Designing a minibinder against a bacterial pilus chaperone

An exposed beta strand poses a two-part chemical problem. Its backbone amides and carbonyls need hydrogen-bonding partners, and its side chains need neighbours of suitable size and polarity. Water already serves the backbone well, so a binder has to offer a better overall arrangement than the solvent does. The target here, a bacterial fimbria/pilus periplasmic chaperone, presented such a strand, largely nonpolar and surrounded by loops and a few charged groups.

The target sequence was: MIQAWQGHYTRRVVMGILQALKKHIIFSCLFLITVPLFTQAGGIVADGTRIVYPSGARQKNITVRNTDDKTTYLVQSWAEDAQGNKTKDFISTPPLFTSAPGNENILRLTRTGGNIPADRESLYYFTVKGIPSVDKNQLEGRNALVIAAATRMKMFVRPPGLMPAPDIAPDQLRFRRENRHLVVTNPTPYYLTLTTIRAGSQTLDGMMVPPKGTASVLLPTGASGDITFSTINDYGAITAPRQAVFH

The starting design, a 65-residue minibinder, was: MKIQLKSDHQTTTVELYILDKNGEFRDATKEDNQEHSDKVIAAILAVIEEGKRKGPAKPVKISII

A model of the two together, with the target as the first chain:
Amino acid sequence: MIQAWQGHYTRRVVMGILQALKKHIIFSCLFLITVPLFTQAGGIVADGTRIVYPSGARQKNITVRNTDDKTTYLVQSWAEDAQGNKTKDFISTPPLFTSAPGNENILRLTRTGGNIPADRESLYYFTVKGIPSVDKNQLEGRNALVIAAATRMKMFVRPPGLMPAPDIAPDQLRFRRENRHLVVTNPTPYYLTLTTIRAGSQTLDGMMVPPKGTASVLLPTGASGDITFSTINDYGAITAPRQAVFH
Amino acid sequence: MKIQLKSDHQTTTVELYILDKNGEFRDATKEDNQEHSDKVIAAILAVIEEGKRKGPAKPVKISII
């Protein structure tokens, strides 16, 4: 009887310990997610969050940094049209290069084509992709996870002499409610990116409203009362909130 | 596998591959991502943190594409 009890007790204790270890492993993973800081994994980053390209400019320089202290990256960059298809309307030089740890490289973005209207902005995208170099000798007969990141930025091709000035253009936005959507009309010649759109205590999805056009976002159930919004300016800053003007 | 992180500022796509012991690439599966979950999470957090350095932080939508 004593040996049977010791054997049965030992088995239950071991199973209990294994279940507790599983709980601690899960909790530790959740704690790592909630402990923000946050090991920095470096990589390839471009300066800024958008490009304003003057339509008459021969080129625009874009700085790309390797923020990793150990990894060399293969860097690819290219332009896309407003539909997200690769285009030759803008060419990045060099389109492909390696970037050692801590390096900075200057890309030259050059217009080589495209029909650019003189009376409004045109939308393009610019993408920078970093592919890490992997040392095969450090695989030690194991598989390795390789993580490549591609960051896609808006590029606004801006003709000279557009009115109003970009910083006051958001004042001309007009709002309406239609079919459970918030519909925004932009009479200006600029792409306007709306963020932090609030209806009472609710925050709505952001949107980009094309020049001389409209866009809409879902207006969720219970979203009522006054609407406020901010924009993202040419420098990537979020502007002071504005009251929506309704038609 | 591709993971898209979208904000009102920009979109980052994180592409996940396996380099095998023979030096050949394949797409990472969900099982591979679970095995390497600490690295995948770290990469996502690094993209979010770098976005904060480039401007004020905004909500990021995360999706598998």

All structures and binding outcomes described here are computed predictions, and none came from an experiment.

In the starting model, the binder's second strand paired with the target's backbone from Ala144 to Arg152. The binder's helix lay against target Leu145, Ile147 and Val45, while its loops reached target Thr49, Thr195 and Ile238. Each variant made one substitution in the working design, meaning the best design up to that point, and was compared with it.

T13I, in the binder's second strand, left predicted binding about the same. Thr13 had formed a backbone hydrogen bond with target Ala150, and isoleucine kept it, while binder His9 gained a contact with target Gly236. Both side chains are beta-branched and suit a strand, which may be enough at a position that binds through its main chain. Threonine stayed.

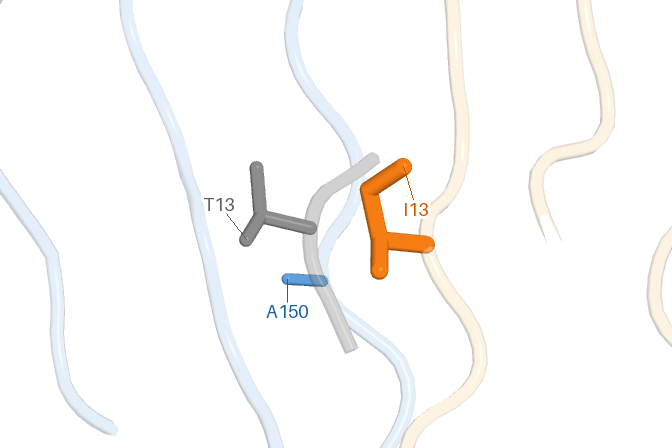
T13I beside target Ala150, with the old side chain in gray, the new one in orange and the target in blue. Throughout, dashed lines are the polar contacts of just the one model drawn; the text counts only contacts that most of the models share.

D8T, in the loop before that strand, made no appreciable difference to predicted affinity. Asp8 had rested against target Thr195 and hydrogen-bonded to it, whereas threonine only grazed that residue and its surroundings. The binder shifted, and its His9 lost a hydrogen bond to target Gly236 and a contact with Ile238. These losses do not explain the level outcome. Asp8 was retained.

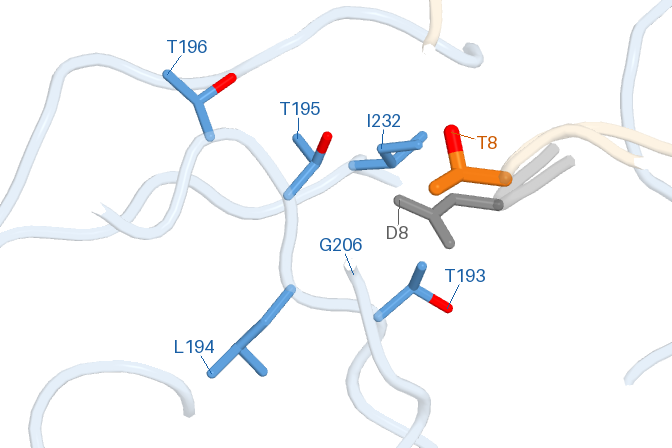
D8T with target Thr193, Leu194, Thr195, Thr196, Gly206 and Ile232.

With F25I, in the third strand, predicted binding was essentially unchanged. The phenylalanine ring had lain on target Val146, but the smaller isoleucine found no lasting partner. As the pose adjusted, binder Tyr17 came against Val146 and binder Leu19 left target Leu139. The tyrosine may have compensated for the missing ring. The substitution was not carried forward.

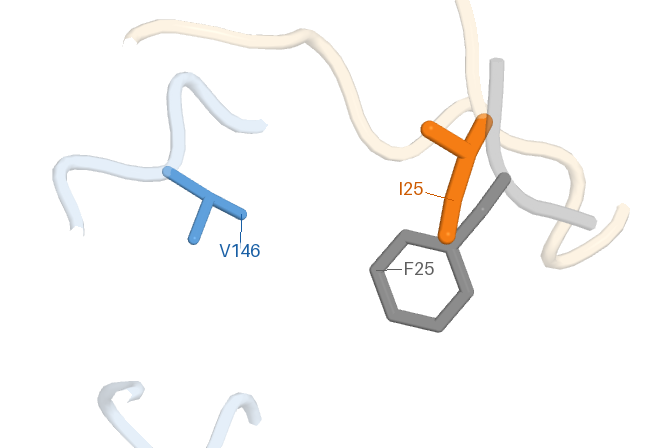
F25I and target Val146.

E15Y, in the second strand, was expected neither to help nor to hurt. Glu15 had formed a salt bridge with target Lys129. Tyrosine instead leaned on Lys129 and Ala148, preserving the backbone hydrogen bond to the latter. Lysine offers both a charged tip and a hydrocarbon stem, so ring packing plausibly replaced the charge pair at similar value. The working design kept glutamate.

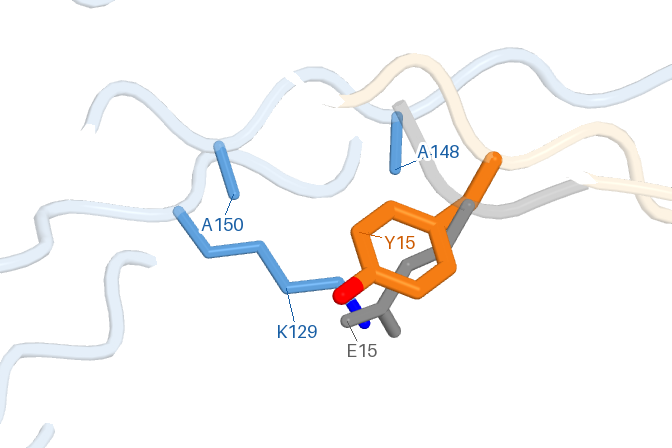
E15Y with target Lys129, Ala148 and Ala150.

Predicted affinity held steady with G23D, in the third strand. Glycine had hardly reached target Lys136, while aspartate met it in a salt bridge. The binder also moved, separating its Leu19 from target Leu139 and breaking the hydrogen bond from its Lys21 backbone to target Asn143. The gain and losses may have cancelled, and Gly23 remained.

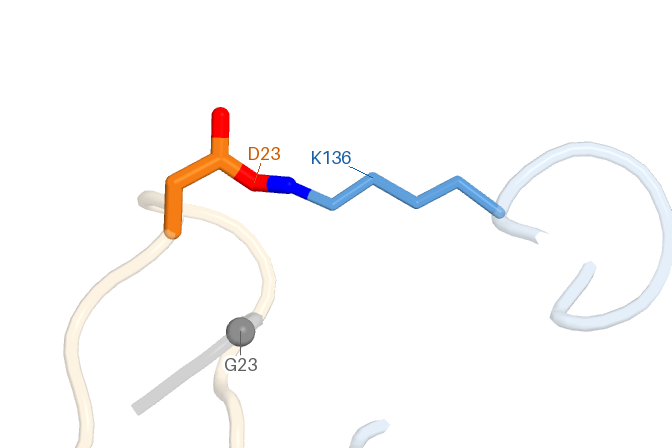
G23D and target Lys136.

Y17E, in the second strand, had little effect on predicted binding. Tyr17 had paired with target Val146 through the backbone, and glutamate did likewise despite a shift in pose. Tolerance of such different side chains suggests that the main chain did the important work here. The variant was set aside.

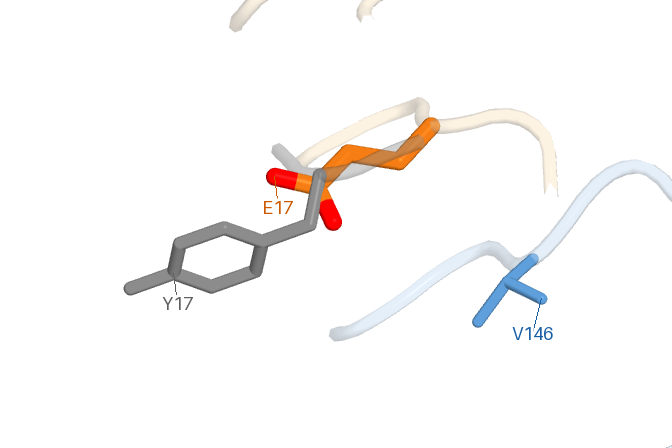
Y17E beside target Val146.

E49Q, in the helix, left predicted affinity roughly where it was. Neither glutamate nor its neutral counterpart glutamine made a persistent contact with the target. The binder settled differently and its His9 touched target Gly236, but the charge at position 49 appeared to matter little. Glu49 stayed.

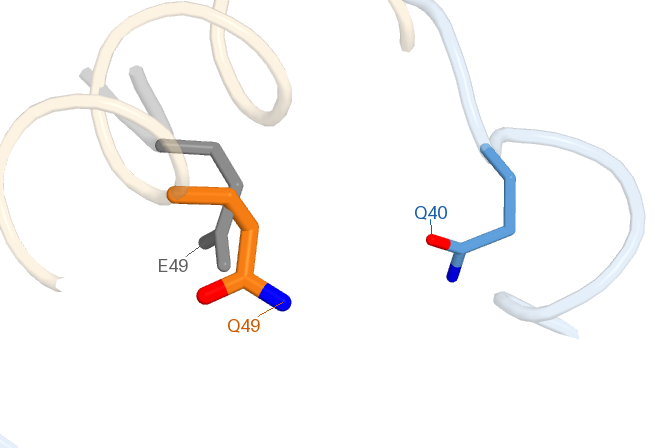
E49Q with target Gln40.

H36F, earlier in the helix, gave about the same predicted binding. His36 had rested on target Leu145, and phenylalanine spread across Asn143 and Ala144 as well, with some movement of the binder. The broader contact brought no evident benefit, suggesting that either ring served this spot adequately. Histidine was kept.

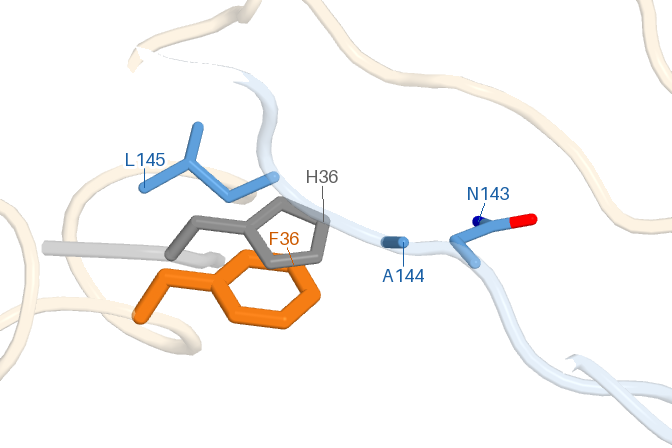
H36F with target Asn143, Ala144 and Leu145.

I41L, also in the helix, was neutral for predicted affinity. Isoleucine had touched target Ile33, whereas leucine touched target Val14, and binder Ile64 picked up target His24. Exchanging one nonpolar contact for another was probably an even trade, and the working design did not change.

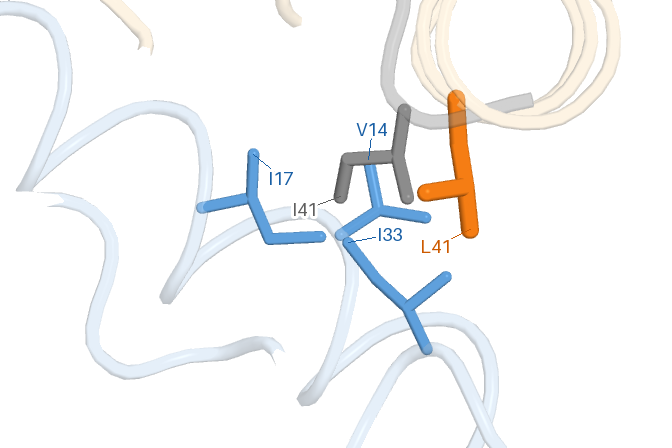
I41L with target Val14, Ile17 and Ile33.

With V14L, in the binder's second strand, predicted binding was stronger. The binder's valine had only brushed target Ile147, Ala148 and Ala149. Leucine, which reaches one carbon farther, settled against Ile147 and Ala149. Side chains alternate sides along a strand, so these two form a nonpolar patch on the same face, and filling the space over it is a likely reason for the gain. Elsewhere, binder Ile44 met target Ile17 and binder Lys21 left target Gly141. Leu14 entered the working design.

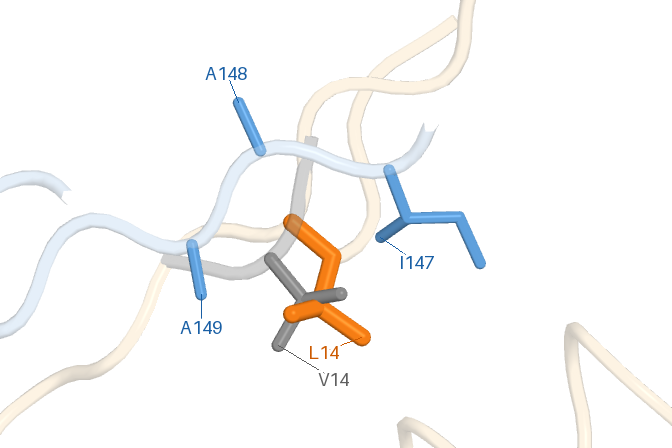
V14L with target Ile147, Ala148 and Ala149.

E50D, in the helix, did not noticeably alter predicted affinity relative to this new working design. Both acids lay against target Val45, and binder Lys21 regained its contact with target Gly141. The shorter side chain apparently reached far enough but offered nothing extra, so Glu50 remained.

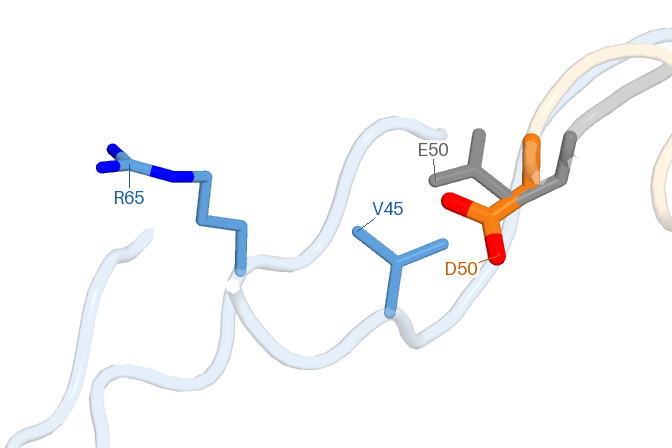
E50D with target Val45 and Arg65.

L19V, at the far end of the second strand, left predicted binding much as before. Leucine had contacted target Val134, while the shorter valine contacted Val146, and both kept the backbone hydrogen bond to target Ala144. The pose changed, parting binder Ala46 from target Ala41 and binder Lys61 from target Gln3. Preserved strand pairing and an alternative nonpolar partner may explain the tolerance. Leucine stayed.

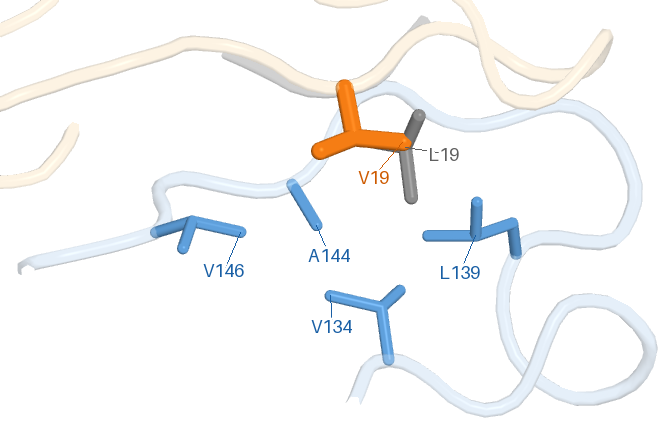
L19V with target Val134, Leu139, Ala144 and Val146.

Predicted affinity increased with P56F, in the loop after the helix. Proline had sat against target Ile238. Phenylalanine lay on target Thr49 instead, and the neighbouring binder Ala57 took over Ile238. Binder Lys21 also touched target Gly141 again, while binder Lys54 and Lys61 lost their packing against target Gly48 and Gln3, respectively. Replacing proline frees the backbone, and an aromatic ring offers a broad surface to threonine's methyl group. Either effect could have helped the loop fit, and this variant did not separate them. Phe56 was carried forward with Leu14.

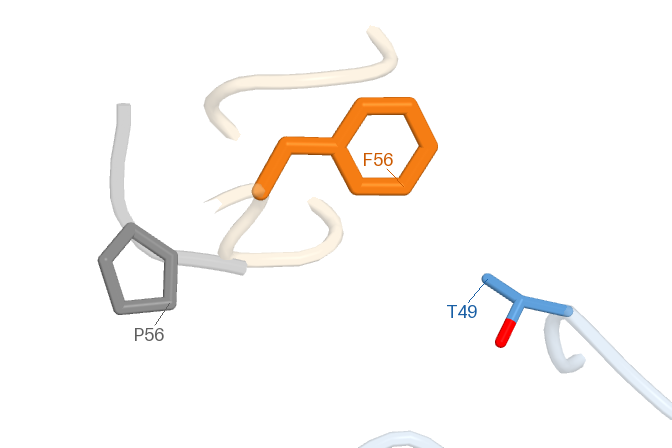
P56F beside target Thr49, with the old binder superimposed on the new pose.

H9Q, in the loop before the second strand, produced no clear change in predicted binding. Histidine had contacted target Thr49, Ile232 and Ile238. Glutamine held on to Thr49 and Ile232, and binder Ala57 gained a contact with target Thr195. A polar side chain of similar reach seemed able to stand in for the ring. His9 was retained.

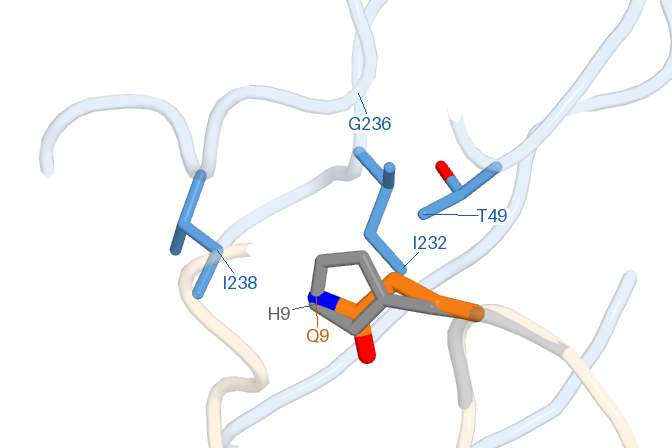
H9Q with target Thr49, Ile232, Gly236 and Ile238.

For I18V, in the second strand, predicted affinity was about level. Isoleucine had touched target Asn143 and Leu145, and valine, one carbon smaller, kept only Asn143. Binder Ala57 again reached target Thr195. The lost contact may have been dispensable because binder His36 also covered target Leu145. The working design kept Ile18.

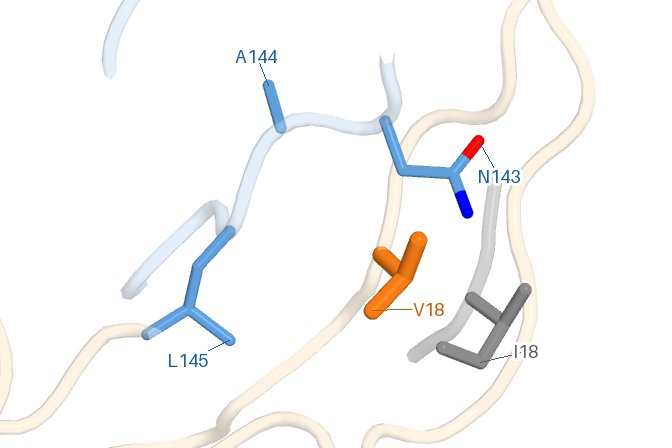
I18V with target Asn143, Ala144 and Leu145.

A46Y, in the helix, was expected to make little difference. Alanine had touched target Ala41, while tyrosine extended over Ala41, Gly42 and Gly43 and hydrogen-bonded to target Thr67. The binder shifted, and its His9 formed a hydrogen bond to the backbone of target Gly236. Why these additions brought no predicted gain is unclear from the contacts. Alanine stayed.

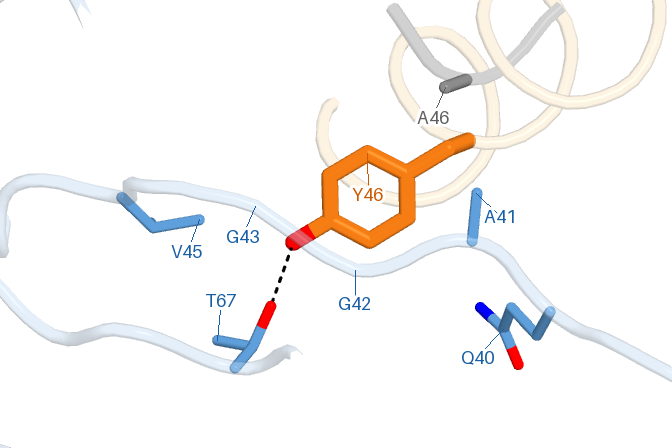
A46Y with target Gln40, Ala41, Gly42, Gly43, Val45 and Thr67.

With H36T, in the helix, predicted binding was weaker. Threonine still touched target Leu145, as histidine had, and also met target Ile25. The pose moved, bringing binder Ile41 to target Val14, binder Lys61 to target Met1, and binder His9 into a hydrogen bond with target Gly236. Those contacts alone do not account for the decline. Since phenylalanine had been tolerated here in an earlier working design, the position may prefer a ring, or beta-branched threonine may have suited the helix poorly. His36 was kept.

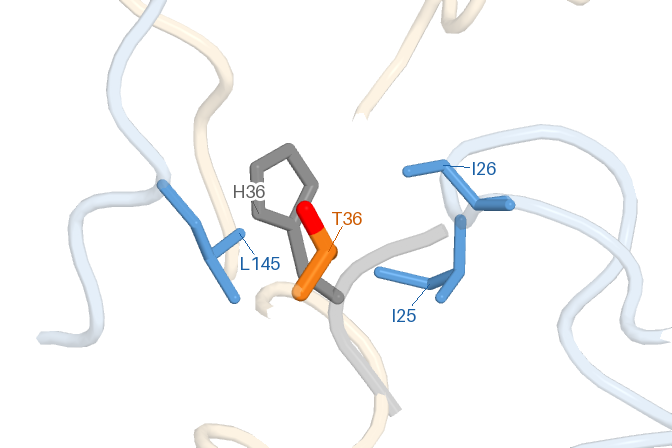
H36T with target Ile25, Ile26 and Leu145, the old binder superimposed on the new pose.

N33A, also in the helix, increased predicted affinity. Asparagine had only skimmed target Leu145, and alanine had no consistent contact with the target, so no new interaction explains the result. Alanine favors helices much more than asparagine does, and it may have steadied this segment or removed an awkward polar group from beside the leucine. Ala33 joined the working design.

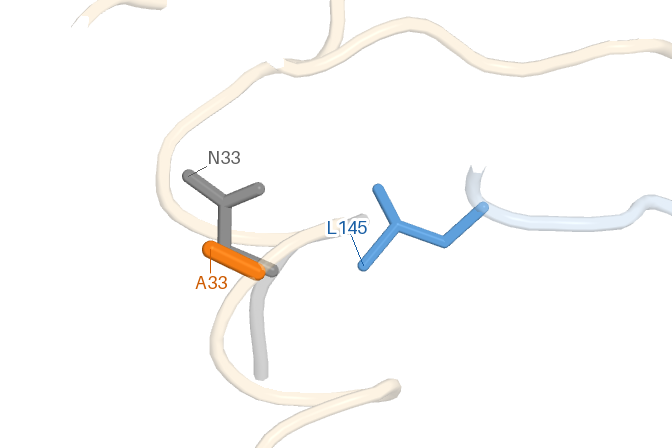
N33A and target Leu145.

The best design overall combined V14L, N33A and P56F, and its predicted binding was far stronger than that of the start. Its sequence was: MKIQLKSDHQTTTLELYILDKNGEFRDATKEDAQEHSDKVIAAILAVIEEGKRKGFAKPVKISII

Its interface was modelled with confidence. Alongside the paired strands, binder Lys39 hydrogen-bonded to the backbone of target Leu145, and binder Lys58 to that of target Leu204. Near the target's N-terminus, binder Ile48 and Ile62 lay against Tyr9, and binder Lys58 and Pro59 against Trp5. None of these binder positions was varied, so their individual contributions are unknown.

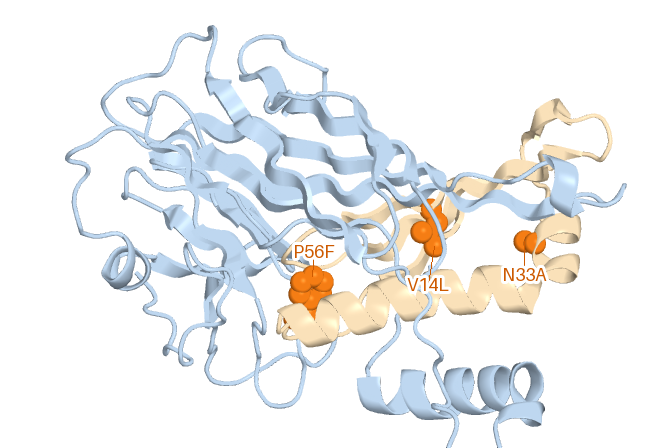
The whole final complex, with the target in pale blue, the binder in pale orange and the side chains that differ from the start as orange spheres.

For this target, the predictions favor a binder strand whose positions 11, 13, 15, 17 and 19 pair with the backbone of target Arg152, Ala150, Ala148, Val146 and Ala144. The side chains tried along that register could vary while the pairing held. Between them, the favored design has nonpolar residues that reach the target's hydrophobic face: leucine rather than valine at 14, over target Ile147 and Ala149, accompanied by binder Leu16 and Ile18. Around the strand, the predictions favor phenylalanine over proline at binder position 56, against target Thr49, a small helix-forming alanine at 33, and a ring such as histidine or phenylalanine at 36, over target Leu145. They argue against threonine at 36, and against assuming that more contact means more affinity, since neither a new salt bridge at 23 nor a bulky tyrosine at 46 was expected to help.